# Recognition of a helical site on a nucleotidyltransferase domain-containing protein

Target, a protein from Bacteria candidate phyla: MELSRLEERLAQYAQEHKLTALYLFGSAAQGTLTPVSDLDIAVLLPEDVPPNEYFDRRLQMTLDLMQLLHTDEIDLVILNHAPPLLKHQVVTKGKLLYCRDGSALKRFELRAFAEYLDFKPILDMQFEYLKNRLKEGTFGVRPRYRAGAPEEA

Starting minibinder: NSSDEDELFEVEIEEDGQVIFPFEFTRSEMEKFYEKLSKTNSPLAKRVAETFKEALETGEKNVTVDLNQ

Predicted starting complex, target first:
């Protein structure tokens, strides 16, 4: 199925089911979708949907989309309770296919941005730690540091 | 031209040389978001809040926030 037709079907599904918004993200949004890639879809449910319904709604929507799009490779995310980094990636790098309520989407995006501002320093520290571990691994096995000692060859 | 239409603030959030959000705020929305950011202890959120406060005080309608600064 062509990506443009898939996008149209997703937007129609979101409209019929009164979702607040629907995004594609991951490889589909970046134009790198392969036949073995999962189709990454994120939905924002209306603010009046209770959180105890999110699991059942995710499951039902996943089944609906598998039938609609003729694929078993669907990964559906409920943005309303997604982790901060995932929310940030979807709203900044994803492709918005449908929006029913622009004010509700704006409120969500501002909340995601505020959460990201709290999370980003922690993320930056974790990336610096990982980079230091990879740098040591690319040097192979070396003696521990000694102050002033040159690197071993 | 003192009506509410002249108080729309256009905010661009930049990270790693790219605009990651365009936001459009009324003055009221910007004040509410400033208050939300001011309740956090994140140094980054405090810097963003300070930029919003300056724009609200000066009336500067075109705001850029660089997260890498």

The site lay on the target's helices, where a nonpolar stretch of L110, F113, A114 and L117 was flanked by K106 at one end and by D118 and K120 at the other, with V91 and T92 alongside. The binder covered it with two strands, two helices and their loops. It had 69 residues, so every higher number below belongs to the target.

All structures and outcomes described here were computed, and none reflects a measured affinity. Each mutant was made from, and compared with, the working design, meaning the best one up to that point.

## The second strand and the nonpolar stretch

F21A/E24G was a poorer predicted binder than the starting design. F21, on the binder's second strand, had rested against V91, T92 and F113, whereas alanine made no lasting contact. Glycine kept the backbone hydrogen bond from position 24 to K106, so the missing ring was the likelier cause.

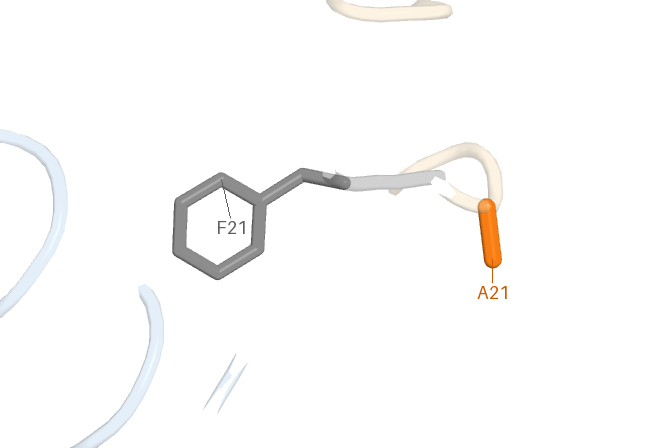
F21A, with the old binder laid onto the new pose; close-ups show old side chains in gray, new ones in orange and target residues in blue, though none is near enough to draw here. These views use one predicted model apiece and draw its polar contacts as dashes; the text counts only contacts that most of the models share.

F25K/N62D ranked far worse, and no reliable binding arrangement was found. F25, on the same strand, had covered L110, while N62, on the third strand, had no steady contact. Placing a charge against the target's leucine was probably costly.

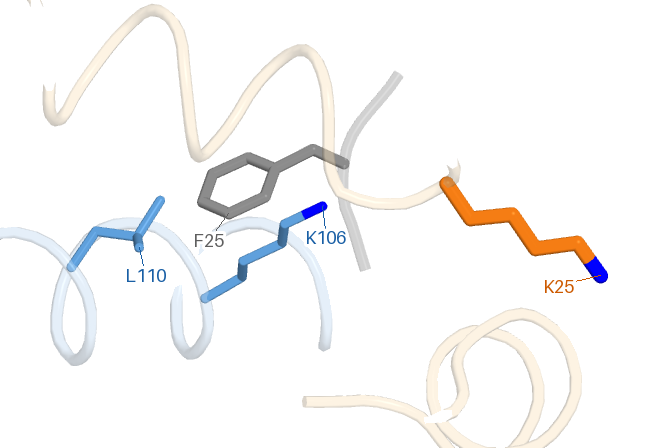
F25K beside target K106 and L110, laid onto the earlier design's pose.

S3G/V48A was predicted to be severely damaging, leaving the binder's placement uncertain. Loop residue S3 had made no regular contact, but V48, on the second helix, had touched L117. Alanine may have been too short to fill that space.

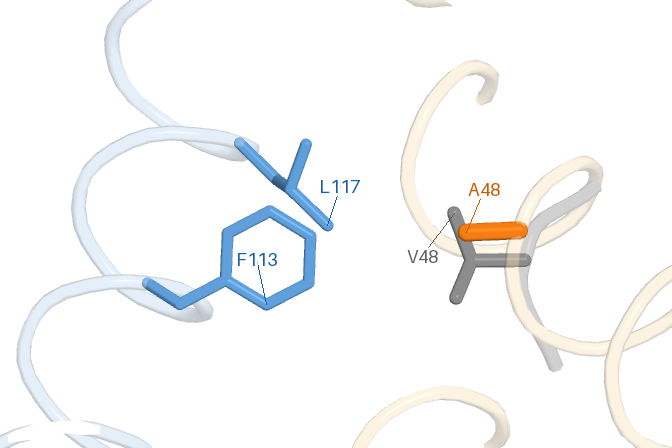
V48A with target F113 and L117.

## Around the target's L117

S42D/L67N came out far behind in the prediction, with no trustworthy model of the complex. Both loop positions had been engaged: S42 hydrogen-bonded to the backbone of L117 and lay against D118, and L67 met F113, Y116 and L117. Aspartate could have repelled D118, and asparagine would have been a polar partner for a greasy patch.

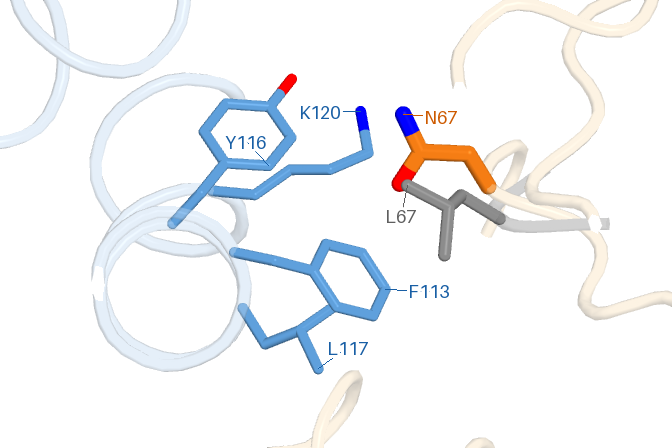
L67N with target F113, Y116, L117 and K120, laid onto the earlier design's pose.

K36Q/A45P was predicted to be tolerated, ranking about level, and was not kept. Glutamine on the first helix only grazed A114, where lysine had made fuller contact, while proline on the second helix preserved the contact with L117. S42 lost its hold on L117 and D118, which suggests that those contacts were dispensable here.

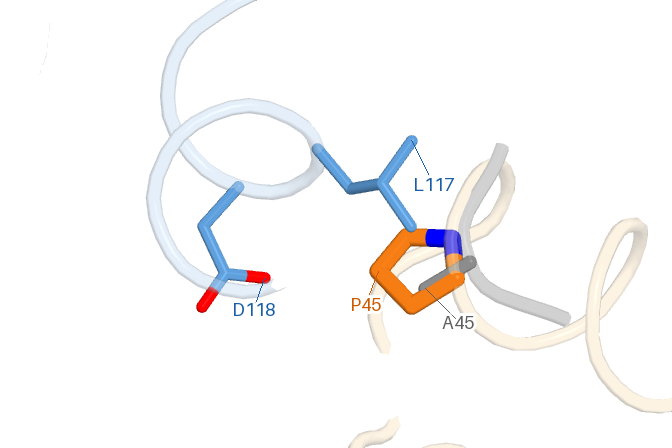
A45P with target L117 and D118.

## The T92 flank and its neighbours

I20K/E24G ranked much worse and could not be placed with confidence. I20, on the second strand, had leaned on T92. Lysine traded a branched hydrocarbon for a flexible, charged chain, and glycine may have loosened the strand that bonded to K106.

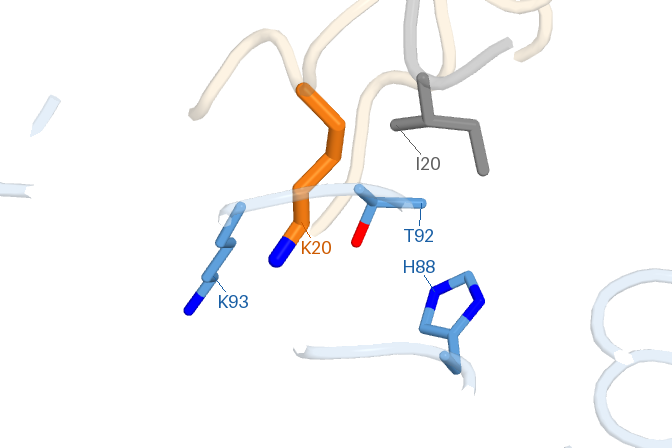
I20K with target H88, T92 and K93.

F21H/V48F was a far poorer predicted binder, without a dependable pose. Histidine offered V91, T92 and F113 a smaller, more polar ring, while phenylalanine may have crowded the place where valine met L117. Either swap could have been responsible.

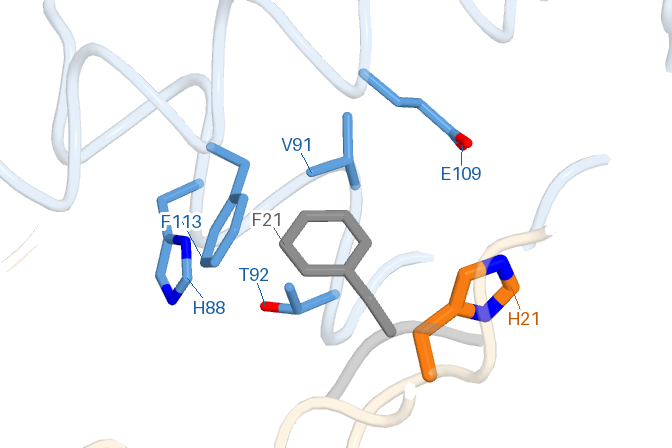
F21H with target H88, V91, T92, E109 and F113, laid onto the earlier design's pose.

F21Y/T40R ranked better and became the working design. Tyrosine retained the ring's contacts with V91, T92 and F113, and also touched and hydrogen-bonded to H88. In the loop, threonine had simply rested on D118; arginine formed a salt bridge with it, lay against A114 and bonded to that residue's backbone. Elsewhere V48 gained F113, while L67 lost F113 and K36 lost A114. Both swaps added polar partners at the margins of the nonpolar stretch, so neither can be given sole credit.

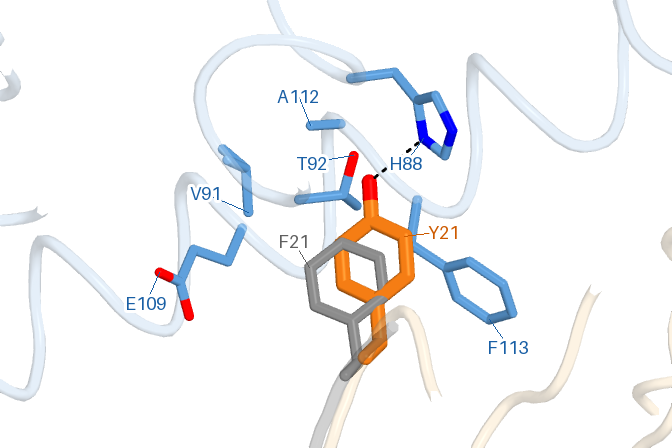
F21Y with target H88, V91, T92, E109, A112 and F113.

## The first helix and the loops

F33L/S42P fell far behind the new working design in the prediction. From the first helix, F33 had spanned L110, F113 and A114, but leucine merely brushed L110. Proline gave up serine's hydrogen bond and only skimmed L117, D118 and P121. F23 also lost E109, and new contacts from F25 to K106 and L37 to L117 did not compensate.

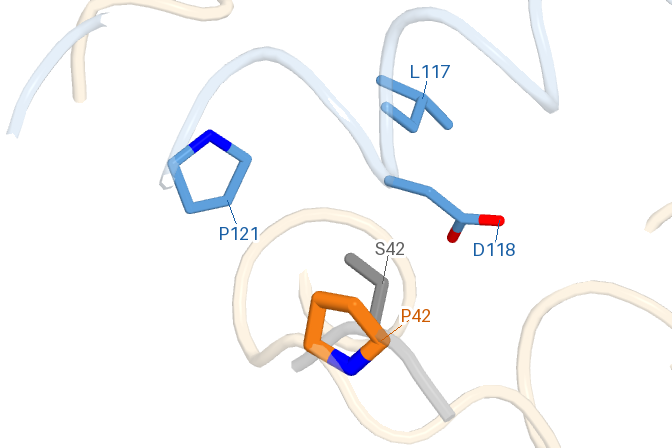
S42P with target L117, D118 and P121.

L67F/N68E was predicted to be strongly damaging. Phenylalanine kept leucine's contacts with Y116, L117 and K120 and added F113, while the neighbouring loop position lost its faint touch on K120. E15 no longer lay against Y116, nor L37 against A114. The larger ring may have disturbed the fit, although the contacts hardly explain so large a drop.

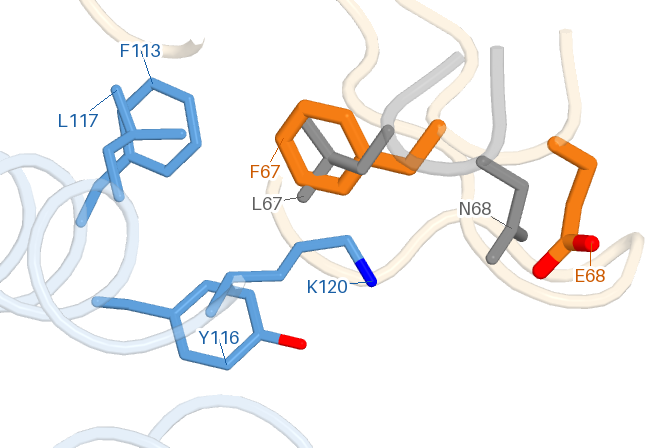
L67F/N68E with target F113, Y116, L117 and K120.

F33L/N62E ranked worse. Leucine again lost F113 and A114 and scarcely reached L110, with the same shifts at F23, F25 and L37. Position 62 had no steady contact before or after, pointing to the lost ring as the cause. The steeper fall of F33L/S42P suggests that proline had done additional harm.

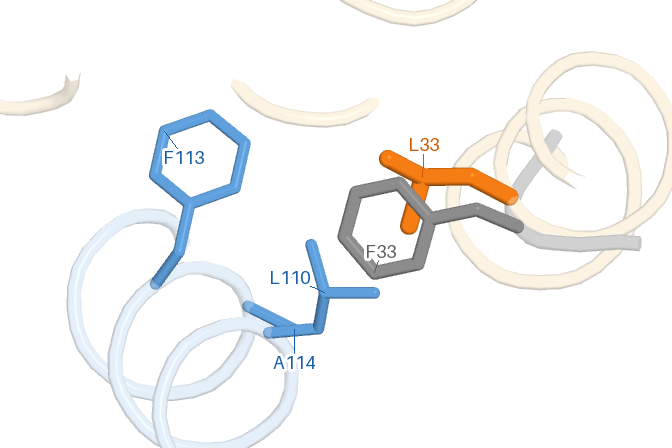
F33L with target L110, F113 and A114.

I20P/S42K gave a much poorer predicted binder. Proline, generally ill suited to strands, lost T92, and lysine stayed against D118 without forming a salt bridge or keeping the bond to L117. Y21 lost F113, F23 lost E109 and A45 lost L117. Although Q18 gained a hydrogen bond to K93 and L37 reached L117, the interface appeared broadly unsettled.

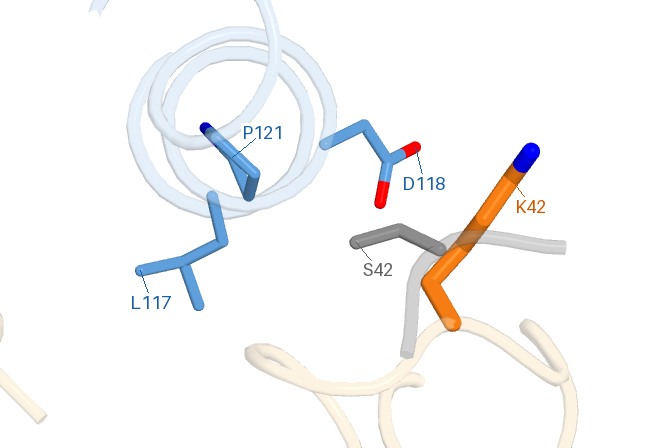
S42K with target L117, D118 and P121.

## The rim at Y116, D118 and K120

E15F/A45F ranked far worse, and no convincing complex emerged. E15, on the first strand, had lain against Y116, hydrogen-bonded to it and formed a salt bridge with K120. Phenylalanine could supply neither polar interaction, and a second ring at position 45 may have been too bulky beside L117.

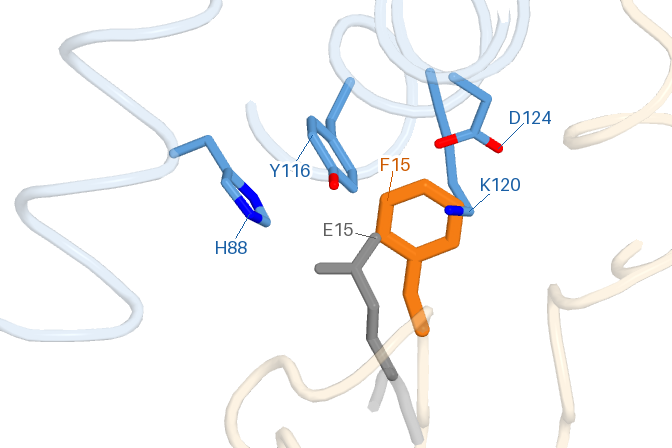
E15F with target H88, Y116, K120 and D124, laid onto the earlier design's pose.

The prediction put E15D/F25Y far behind, with its binding mode unresolved. Aspartate kept the charge but, being one carbon shorter, may have fallen short of Y116 and K120. Tyrosine added a hydroxyl to the ring that had covered nonpolar L110. Even chemically modest swaps could thus be costly as a pair.

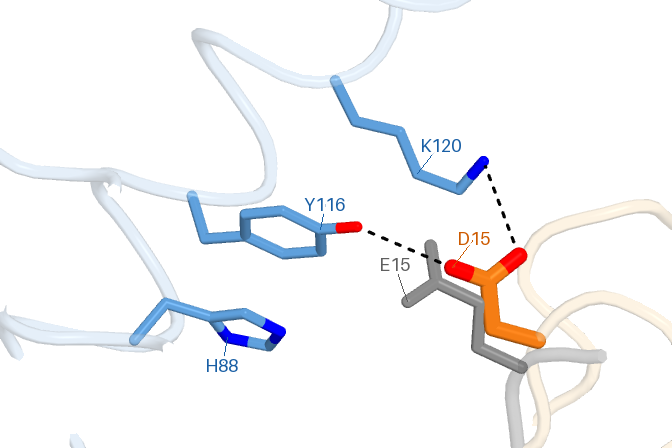
E15D with target H88, Y116 and K120.

R40K/V48W was predicted to be very damaging. Lysine kept the salt bridge to D118 but not the bond to the backbone of A114, and tryptophan touched L117 but no longer F113. E15 lost all its contacts with Y116 and K120, and K36 approached the like-charged R111. New contacts from Y21 to E109 and F23 to K106 fit the idea that the bulky tryptophan shifted the binder.

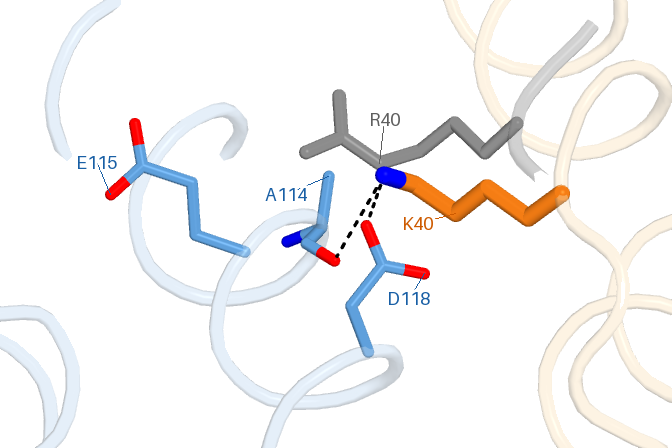
R40K with target A114, E115 and D118.

## The second strand near K106

E24D/F25L came out ahead in the prediction, and both swaps were carried forward. Aspartate maintained the backbone hydrogen bond to K106. Leucine still covered L110 and also reached K106, while L67 regained F113. A flexible nonpolar side chain may have suited this spot better than a ring, though its effect was not separated from that of aspartate.

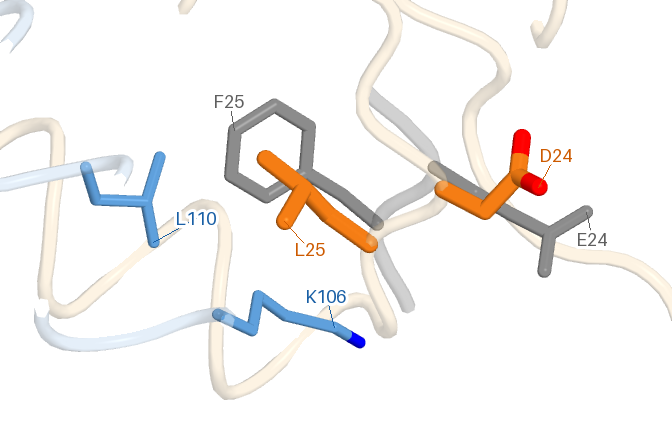
E24D/F25L with target K106 and L110.

F23Y/R40I ranked far worse and yielded no credible pose. F23 had sat against E109, L110 and F113, where an added hydroxyl might have been buried without a partner. Isoleucine, for its part, could not replace arginine's salt bridge to D118.

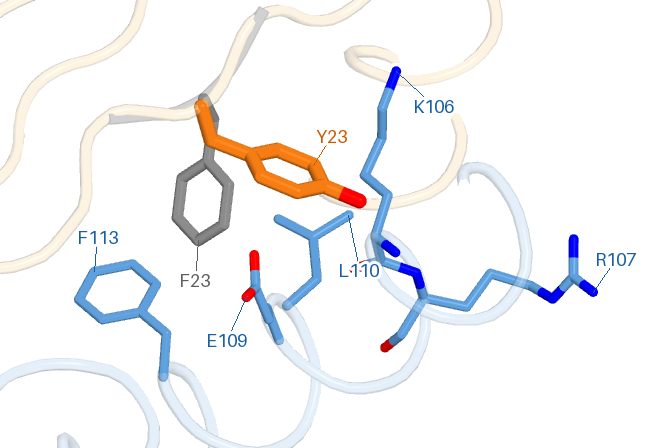
F23Y with target K106, R107, E109, L110 and F113, laid onto the earlier design's pose.

P22H/Y34Q was a better predicted binder and was adopted. Neither position 22, on the second strand, nor position 34, on the first helix, made steady contact before or after. L37 gained L117 and L67 lost F113, which does little to explain the gain. Removing proline may have helped the strand indirectly.

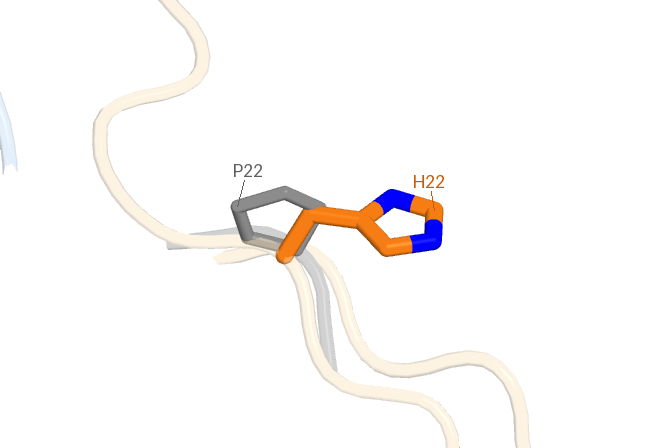
P22H, with no target residue near enough to be drawn.

## The interface as a whole

The best design carried F21Y/P22H/E24D/F25L/Y34Q/T40R. It ranked far better than the start, and its interface was predicted with confidence.

Its sequence: NSSDEDELFEVEIEEDGQVIYHFDLTRSEMEKFQEKLSKRNSPLAKRVAETFKEALETGEKNVTVDLNQ

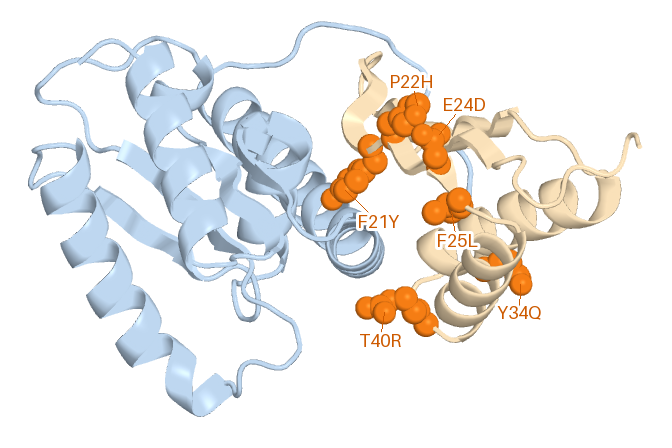
The final complex, with the target in pale blue, the binder in pale orange and side chains that differ from the start as orange spheres.

For this target, the predictions favored closely fitted nonpolar cover over L110, F113, A114 and L117. The binder supplied it with rings at F23 and F33 and aliphatic side chains at I13, L25, L37, L44, V48 and L67, with I20 on T92 nearby. At the margins they favored specific polar partners: Y21 for H88, E15 for Y116 and K120, R40 for D118, and E29 and the backbone of position 24 for K106. Serine remained the preferred residue at position 42.

The changes to avoid, inferred from paired swaps, were smaller side chains at 21 and 33, charge or added polarity at 20, 23, 25 and 67, proline at 20 or 42, and large rings at 45, 48 and 67. Mutants that shortened V48 or replaced E15 or R40 also ranked poorly.